Student: The target is a Holliday junction resolvase from an unclassified Caudoviricetes virus, possibly just one domain of it. The binder is a 94-residue minibinder.

Target sequence: MSNKKYLWAFDISLRNTGLAIYDLEEKKFIYVGSFLTEKIYATKQYKGLNLHALKLKRITEWIKELYLKYPPEVVAMEQIISKKKKTAKGFAFAQHNDIIALSKVHGVIQCMLWKFPMEIYSPTTIKKHVIKGNASKDLVQDILKLRFPYIDFQDDDQSDAVAVAVTYLVEKGLIEWKKPLIKDVVKTRRENDL

Starting binder: MELTKSDIGFLVFLFEAPAANAVKKYLKKHGLTEDSDFTQEQLLEQALAILQAALKHEEEEAAAGDYDPTSRGLRKAIREARAAVRKALREVRA

What is the site like?

Tutor: It is a mostly helical surface with adjoining loops, mixing charged target residues such as Arg58, Glu61 and Glu65 with hydrophobic ones such as Tyr67, Leu68 and Met112. All structures and binding effects here are computed estimates that await experimental confirmation. Each variant is made from, and compared with, the best design so far, called the template.

Student: Binder Leu3, in a loop, grazes target Met1. Binder Leu14, in helix 1, rests on target Tyr67 and has a backbone hydrogen bond to target Lys64. Say whether L3I/L14Y raises predicted binding.

Tutor: It doesn't; it lowers it sharply. No reliable bound arrangement emerges, so there are no new contacts to read, and this pair alone can't show which substitution is responsible.

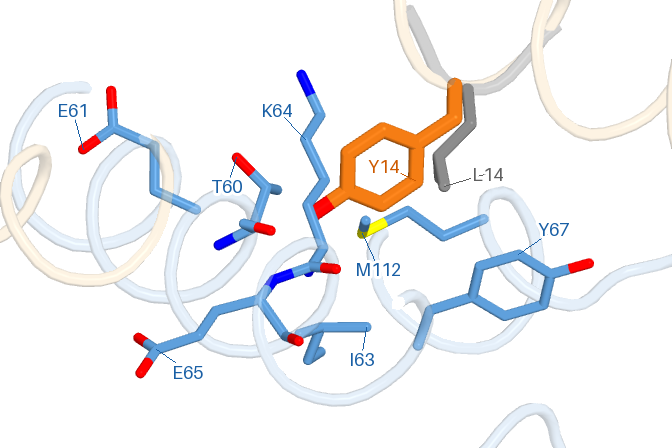
L14Y is overlaid on the template's pose near target Lys64, Tyr67 and Met112, with the old side chain gray, the new one orange and target residues blue. Dashes in these pictures mark polar contacts in a single prediction; the description keeps to bonds found in a majority of the models.

Student: Binder Phe13, in helix 1, lies against target Cys111, Met112 and Trp114. Is F13L likely to make the binder stickier?

Tutor: No, it is predicted to be less sticky. Leucine touches target Trp114 and Lys115 but leaves Cys111 and Met112, and binder Ser6 loses its hydrogen bonds to target Lys115. The broad ring probably covers this patch better.

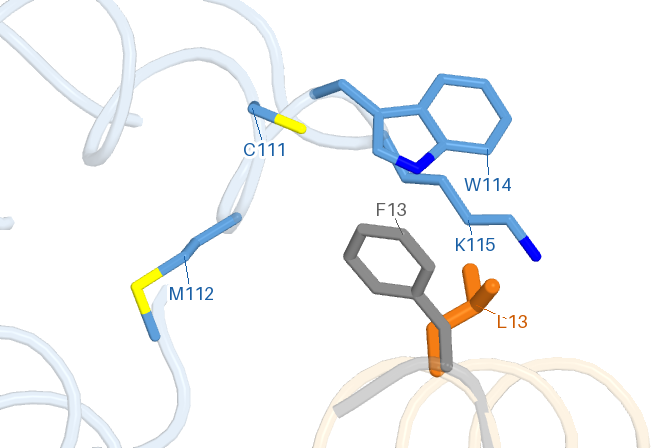
F13L is shown with target Cys111, Met112, Trp114 and Lys115.

Student: Take L14Y alone, replacing the leucine beside target Lys64 and Tyr67. Is that variant stronger or weaker than the template?

Tutor: Much weaker in the prediction, again with no dependable placement. This substitution suffices to do the damage, perhaps because tyrosine is too bulky or polar for the space.

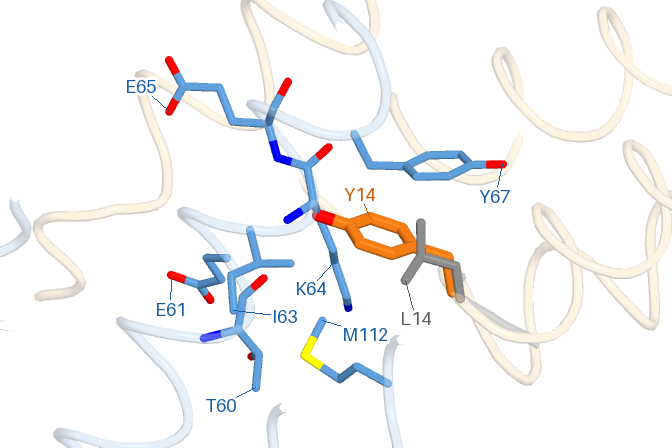
L14Y is overlaid on the template's pose among target Lys64, Tyr67 and Met112.

Student: Binder Ile78, in helix 4, leans on target Leu68. Rate I78L: helps, hurts, or neutral?

Tutor: It helps predicted binding, and the variant becomes the template. Leucine meets the same target Leu68, so the contacts don't explain the gain. Its greater preference for helices may contribute.

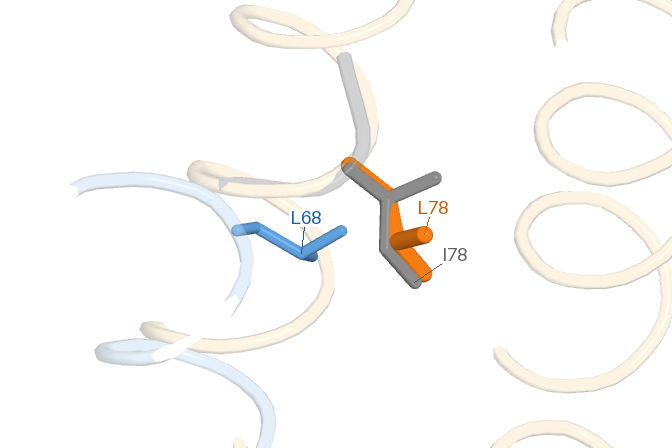
I78L is shown beside target Leu68.

Student: In this template, binder loop residue Asp68 forms a salt bridge with target Lys57 but lies near the like-charged target Glu61. Binder Gly73, in helix 4, hardly reaches target Glu65. Say whether D68A/G73R raises binding.

Tutor: It does, by a large computed margin, and both substitutions enter the template. Binder Ala68 rests against target Arg58, and binder Arg73 forms a salt bridge with target Glu65. Binder Asp66 also gains salt bridges to target Lys57 and Arg58, and binder Gly65 a backbone hydrogen bond to target Gln45. Better charge matching is plausible, though this variant can't divide the credit.

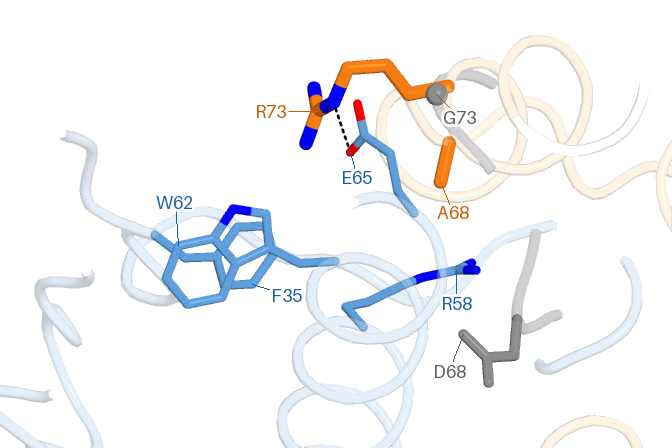
D68A/G73R is shown near target Arg58 and Glu65, with the old binder overlaid on the new pose.

Student: Binder Thr70, in helix 4, touches target Phe35, Arg58 and Glu61, hydrogen bonding to that glutamate. Is T70V likely to make the binder stickier?

Tutor: Yes, it is expected to be stickier, and it is carried forward. Valine gives up the hydrogen bond but keeps those neighbors and adds target Trp62. Binder Ser71 gains hydrogen bonds to target Arg58 and Glu61, while binder Gly65 loses its bond to target Gln45. A methyl probably suits the aromatic surroundings better than a hydroxyl.

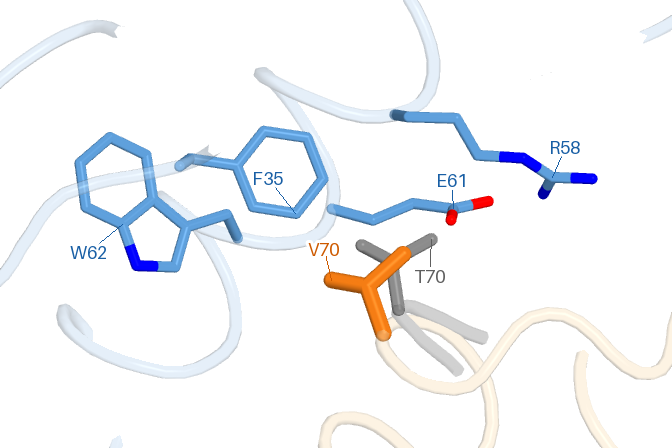
T70V is shown with target Phe35, Arg58, Glu61 and Trp62.

Student: Binder Ala68 sits against target Arg58. Is the A68E variant stronger or weaker than the template?

Tutor: Neither; it is predicted to be about on par, so alanine stays. Glutamate touches target Arg58 without forming a salt bridge, and binder Asp66 adds a backbone hydrogen bond to target Gln45. A nearby opposite charge apparently guarantees no gain.

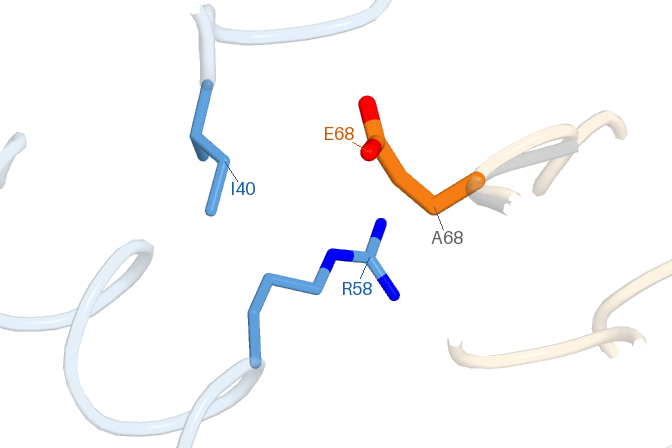
A68E is shown with target Ile40 and Arg58.

Student: Binder Phe10, in helix 1, nestles among target Tyr67, Met112, Leu113, Lys115 and Phe116, while binder Arg73 pairs with target Glu65. How would you rate F10Y/R73E?

Tutor: It hurts predicted binding badly. The tyrosine hydrogen bonds to the backbone of target Met112 but loses packing against Met112 and Leu113. Binder Glu73 puts a negative charge beside target Glu65, and binder Ser71 loses its hydrogen bonds, although binder Asp7 gains a salt bridge to target Lys4. Repulsion is a reasonable suspect, but the tyrosine may also cost something.

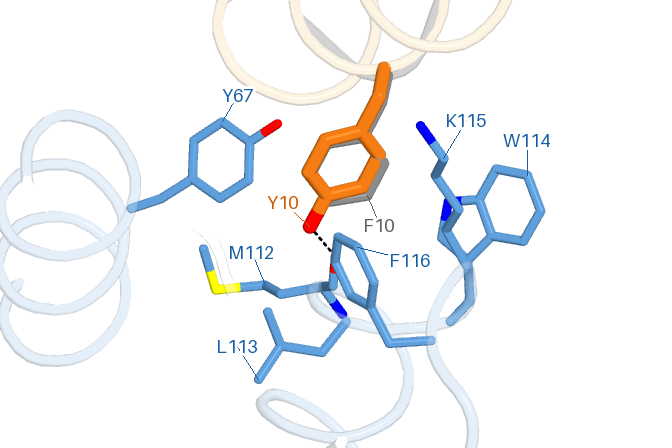
F10Y is shown with target Tyr67, Met112, Leu113, Lys115 and Phe116.

Student: Binder Phe15, in helix 1, covers target Lys64 and Leu68. Say whether F15L raises binding.

Tutor: It doesn't; computed binding falls steeply. Leucine makes no lasting target contact, binder Ala81 leaves target Leu68, and binder Ser71 loses its hydrogen bonds. A new salt bridge from binder Glu16 to target Lys64 doesn't compensate. Leucine seems to lack the ring's reach.

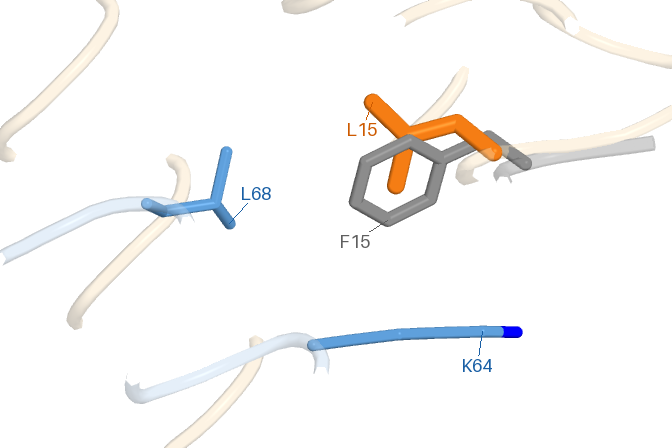
F15L is shown with target Lys64 and Leu68.

Student: The binder's Met1, in a loop, touches the target's own Met1. Is M1W likely to make it stickier?

Tutor: No, far less sticky, as modelled. Tryptophan contacts target Met1 and Ser2, but the binder shifts position and its Ser71 loses the hydrogen bond to target Arg58. Accommodating the large ring may disturb the fit elsewhere.

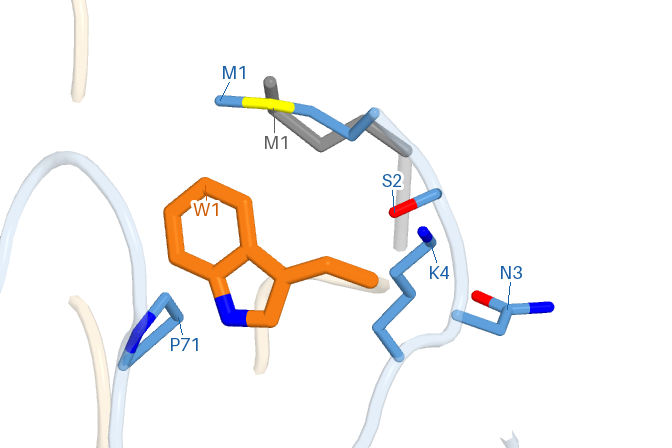
M1W is shown near target Met1 and Ser2, with the old binder overlaid on the new pose.

Student: Binder Leu3 only brushes target Met1, and binder Leu78 contacts target Leu68. Is the L3I/L78F variant stronger or weaker?

Tutor: Neither; its predicted binding is about level, and the template stays. Both new side chains keep the old contacts. Binder Glu16 gains a salt bridge to target Lys64, while binder Ser6 loses its backbone bond to target Lys115 and binder Ala81 leaves target Leu68. These changes may offset each other.

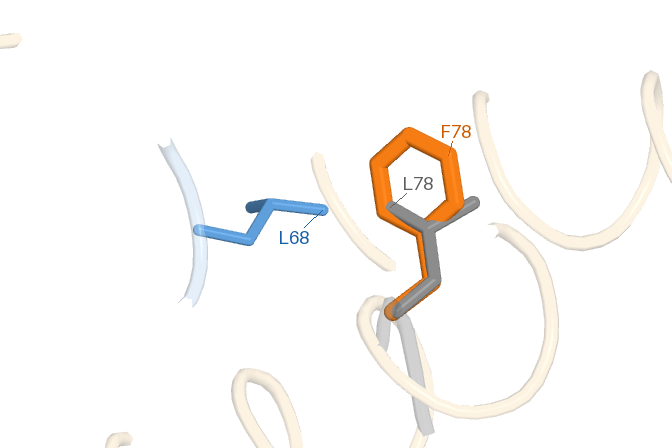
L78F is shown beside target Leu68.

Student: Binder Leu14 now lies against both target Lys64 and Tyr67. Does L14N help, hurt, or make no difference?

Tutor: It is predicted to hurt greatly. Asparagine keeps the backbone bond to target Lys64 but trades the old packing for contact with target Met112, including a hydrogen bond to its backbone. Binder Asp7 gains a hydrogen bond to target Tyr67, while binder Ser6, Phe10 and Leu11 each lose a contact. Together with the tyrosine result, this suggests a need for a medium-sized hydrophobic side chain.

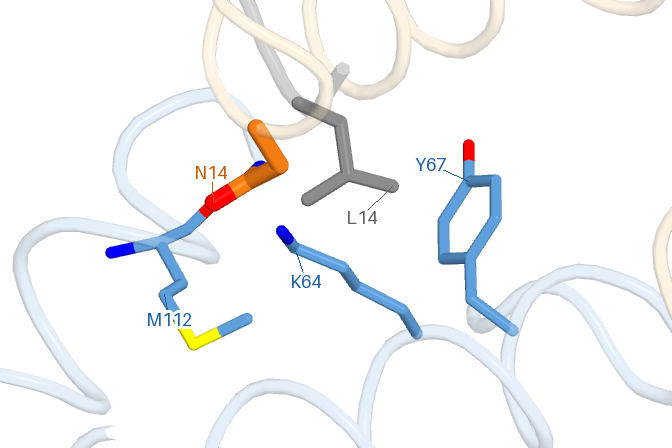
L14N is shown with target Lys64, Tyr67 and Met112.

Student: Binder Arg73 pairs with target Glu65, and binder Leu78 meets target Leu68. Say whether R73I/L78F raises binding.

Tutor: It doesn't; predicted binding drops heavily, and the binder can't be placed with confidence. Since L78F is tolerated alongside L3I, losing the arginine is the likelier cause, though it isn't isolated.

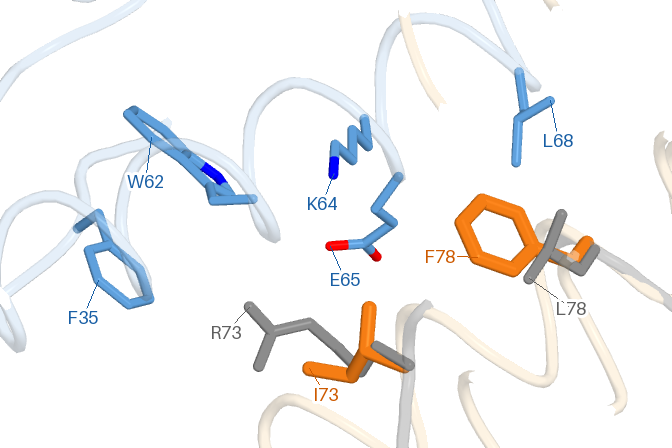
R73I/L78F is overlaid on the template's pose near target Glu65 and Leu68.

Student: A68D returns aspartate to the binder loop, where alanine touches target Arg58. Is it likely to make the binder stickier?

Tutor: No, binding is expected to be about unchanged, and alanine stays. Aspartate forms a salt bridge with target Arg58, and binder Asp66 gains a backbone hydrogen bond to target Gln45, without net benefit. As this reversal costs so little, G73R probably supplies most of the earlier joint gain.

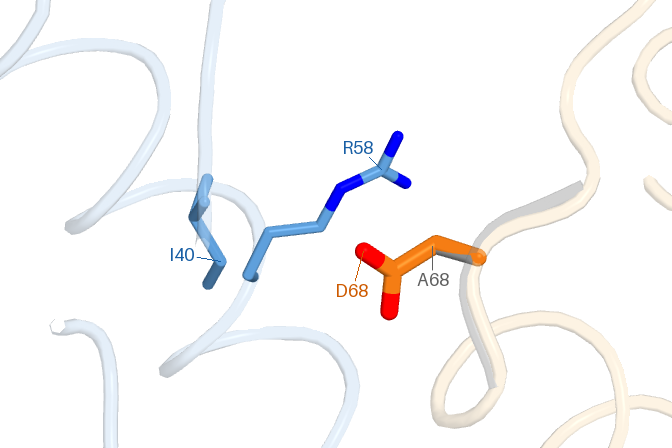
A68D is shown with target Ile40 and Arg58.

Student: Binder Gln52, in helix 3, has no consistent target contact, whereas binder Arg73 has its salt bridge to target Glu65. Is Q52E/R73G stronger or weaker than the template?

Tutor: Far weaker, by prediction. Binder Glu52 still has no regular partner, and glycine scarcely reaches target Glu65. Binder Asp66 and Ala68 also lose their respective salt bridge and packing with target Arg58. Removing the arginine probably loosens this region, though the added charge at binder position 52 could contribute.

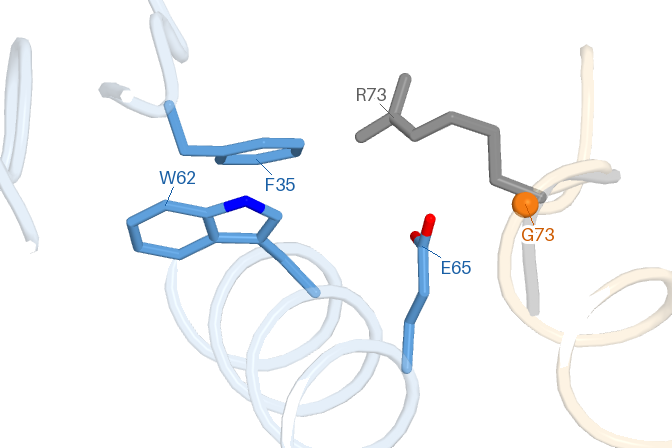
R73G is shown with target Phe35, Trp62 and Glu65.

Student: Binder Phe10 contacts target Tyr67, Met112, Leu113, Lys115 and Phe116. Rate F10L: helps, hurts, or neutral?

Tutor: Neutral in the prediction, so phenylalanine stays. Leucine keeps target Tyr67, Lys115 and Phe116, and binder Ser6 loses its backbone bond to target Lys115. Binder Leu11 now reaches target Tyr67 and binder Leu14 reaches target Met112, so neighbors may make up for the smaller side chain.

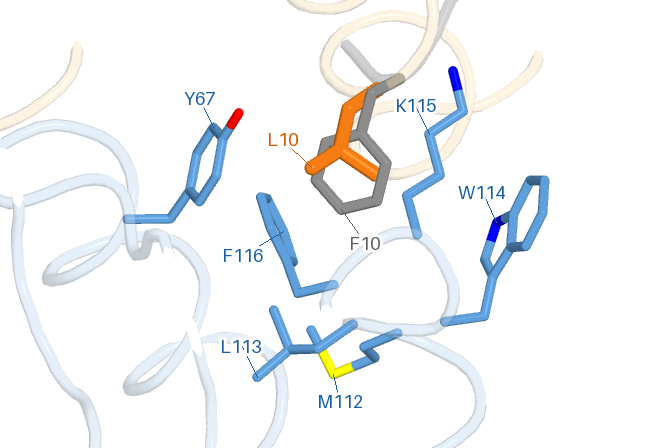
F10L is shown with target Tyr67, Met112, Leu113, Lys115 and Phe116.

Student: Binder Phe15 rests on target Lys64 and Leu68. Say whether F15Y raises binding.

Tutor: It doesn't; it lowers computed binding. Tyrosine keeps both contacts and adds a hydrogen bond to the backbone of target Lys64, while binder Met1 leaves target Met1. Taking the hydroxyl out of water may cost more than that bond repays.

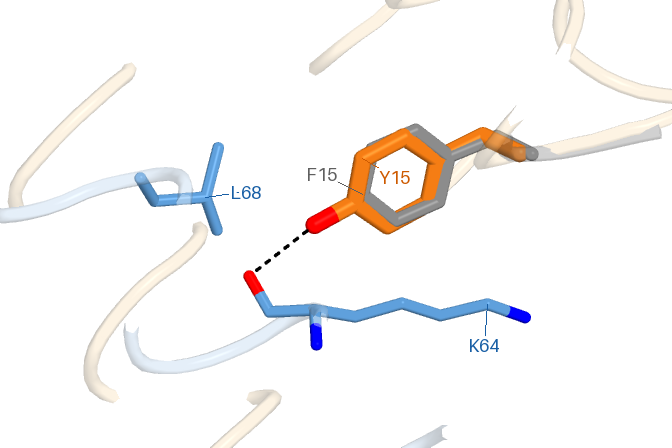
F15Y is shown with target Lys64 and Leu68.

Student: Which design comes out best overall?

Tutor: The one carrying D68A/T70V/G73R/I78L. It is predicted to bind far better than the start, with a confidently modelled interface.

Its sequence is: MELTKSDIGFLVFLFEAPAANAVKKYLKKHGLTEDSDFTQEQLLEQALAILQAALKHEEEEAAAGDYAPVSRRLRKALREARAAVRKALREVRA

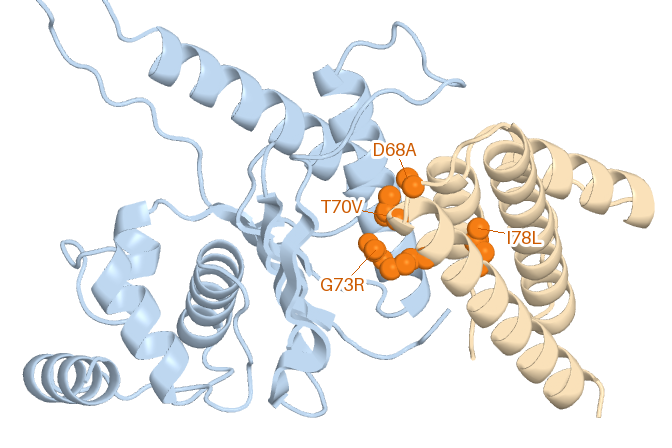
The whole final complex is shown with the target pale blue, the binder pale orange and side chains that differ from the start as orange spheres.

Student: So what does this target want from a binder?

Tutor: The predictions favor close hydrophobic packing from two binder helices, supported by a well-placed positive charge. On helix 1, they favor phenylalanine at 13 against target Cys111, Met112 and Trp114, leucine at 14 against target Tyr67, and phenylalanine at 15 over target Lys64 and Leu68. Binder position 10 accepts phenylalanine or leucine.

On binder helix 4, they favor valine at 70 near target Phe35 and Trp62, and leucine over isoleucine at 78 against target Leu68. Binder Arg73 opposite target Glu65 appears important, although every change there comes with another substitution. Binder loop position 68 is permissive, taking alanine, aspartate or glutamate.

They argue against giving up that arginine, shrinking the binder's rings at 13 or 15 to leucine, or placing tryptophan at its first position. They also disfavor tyrosine or asparagine at binder position 14 and tyrosine at 15: on this hydrophobic face, a snug nonpolar fit appears to be worth more than an extra hydrogen bond.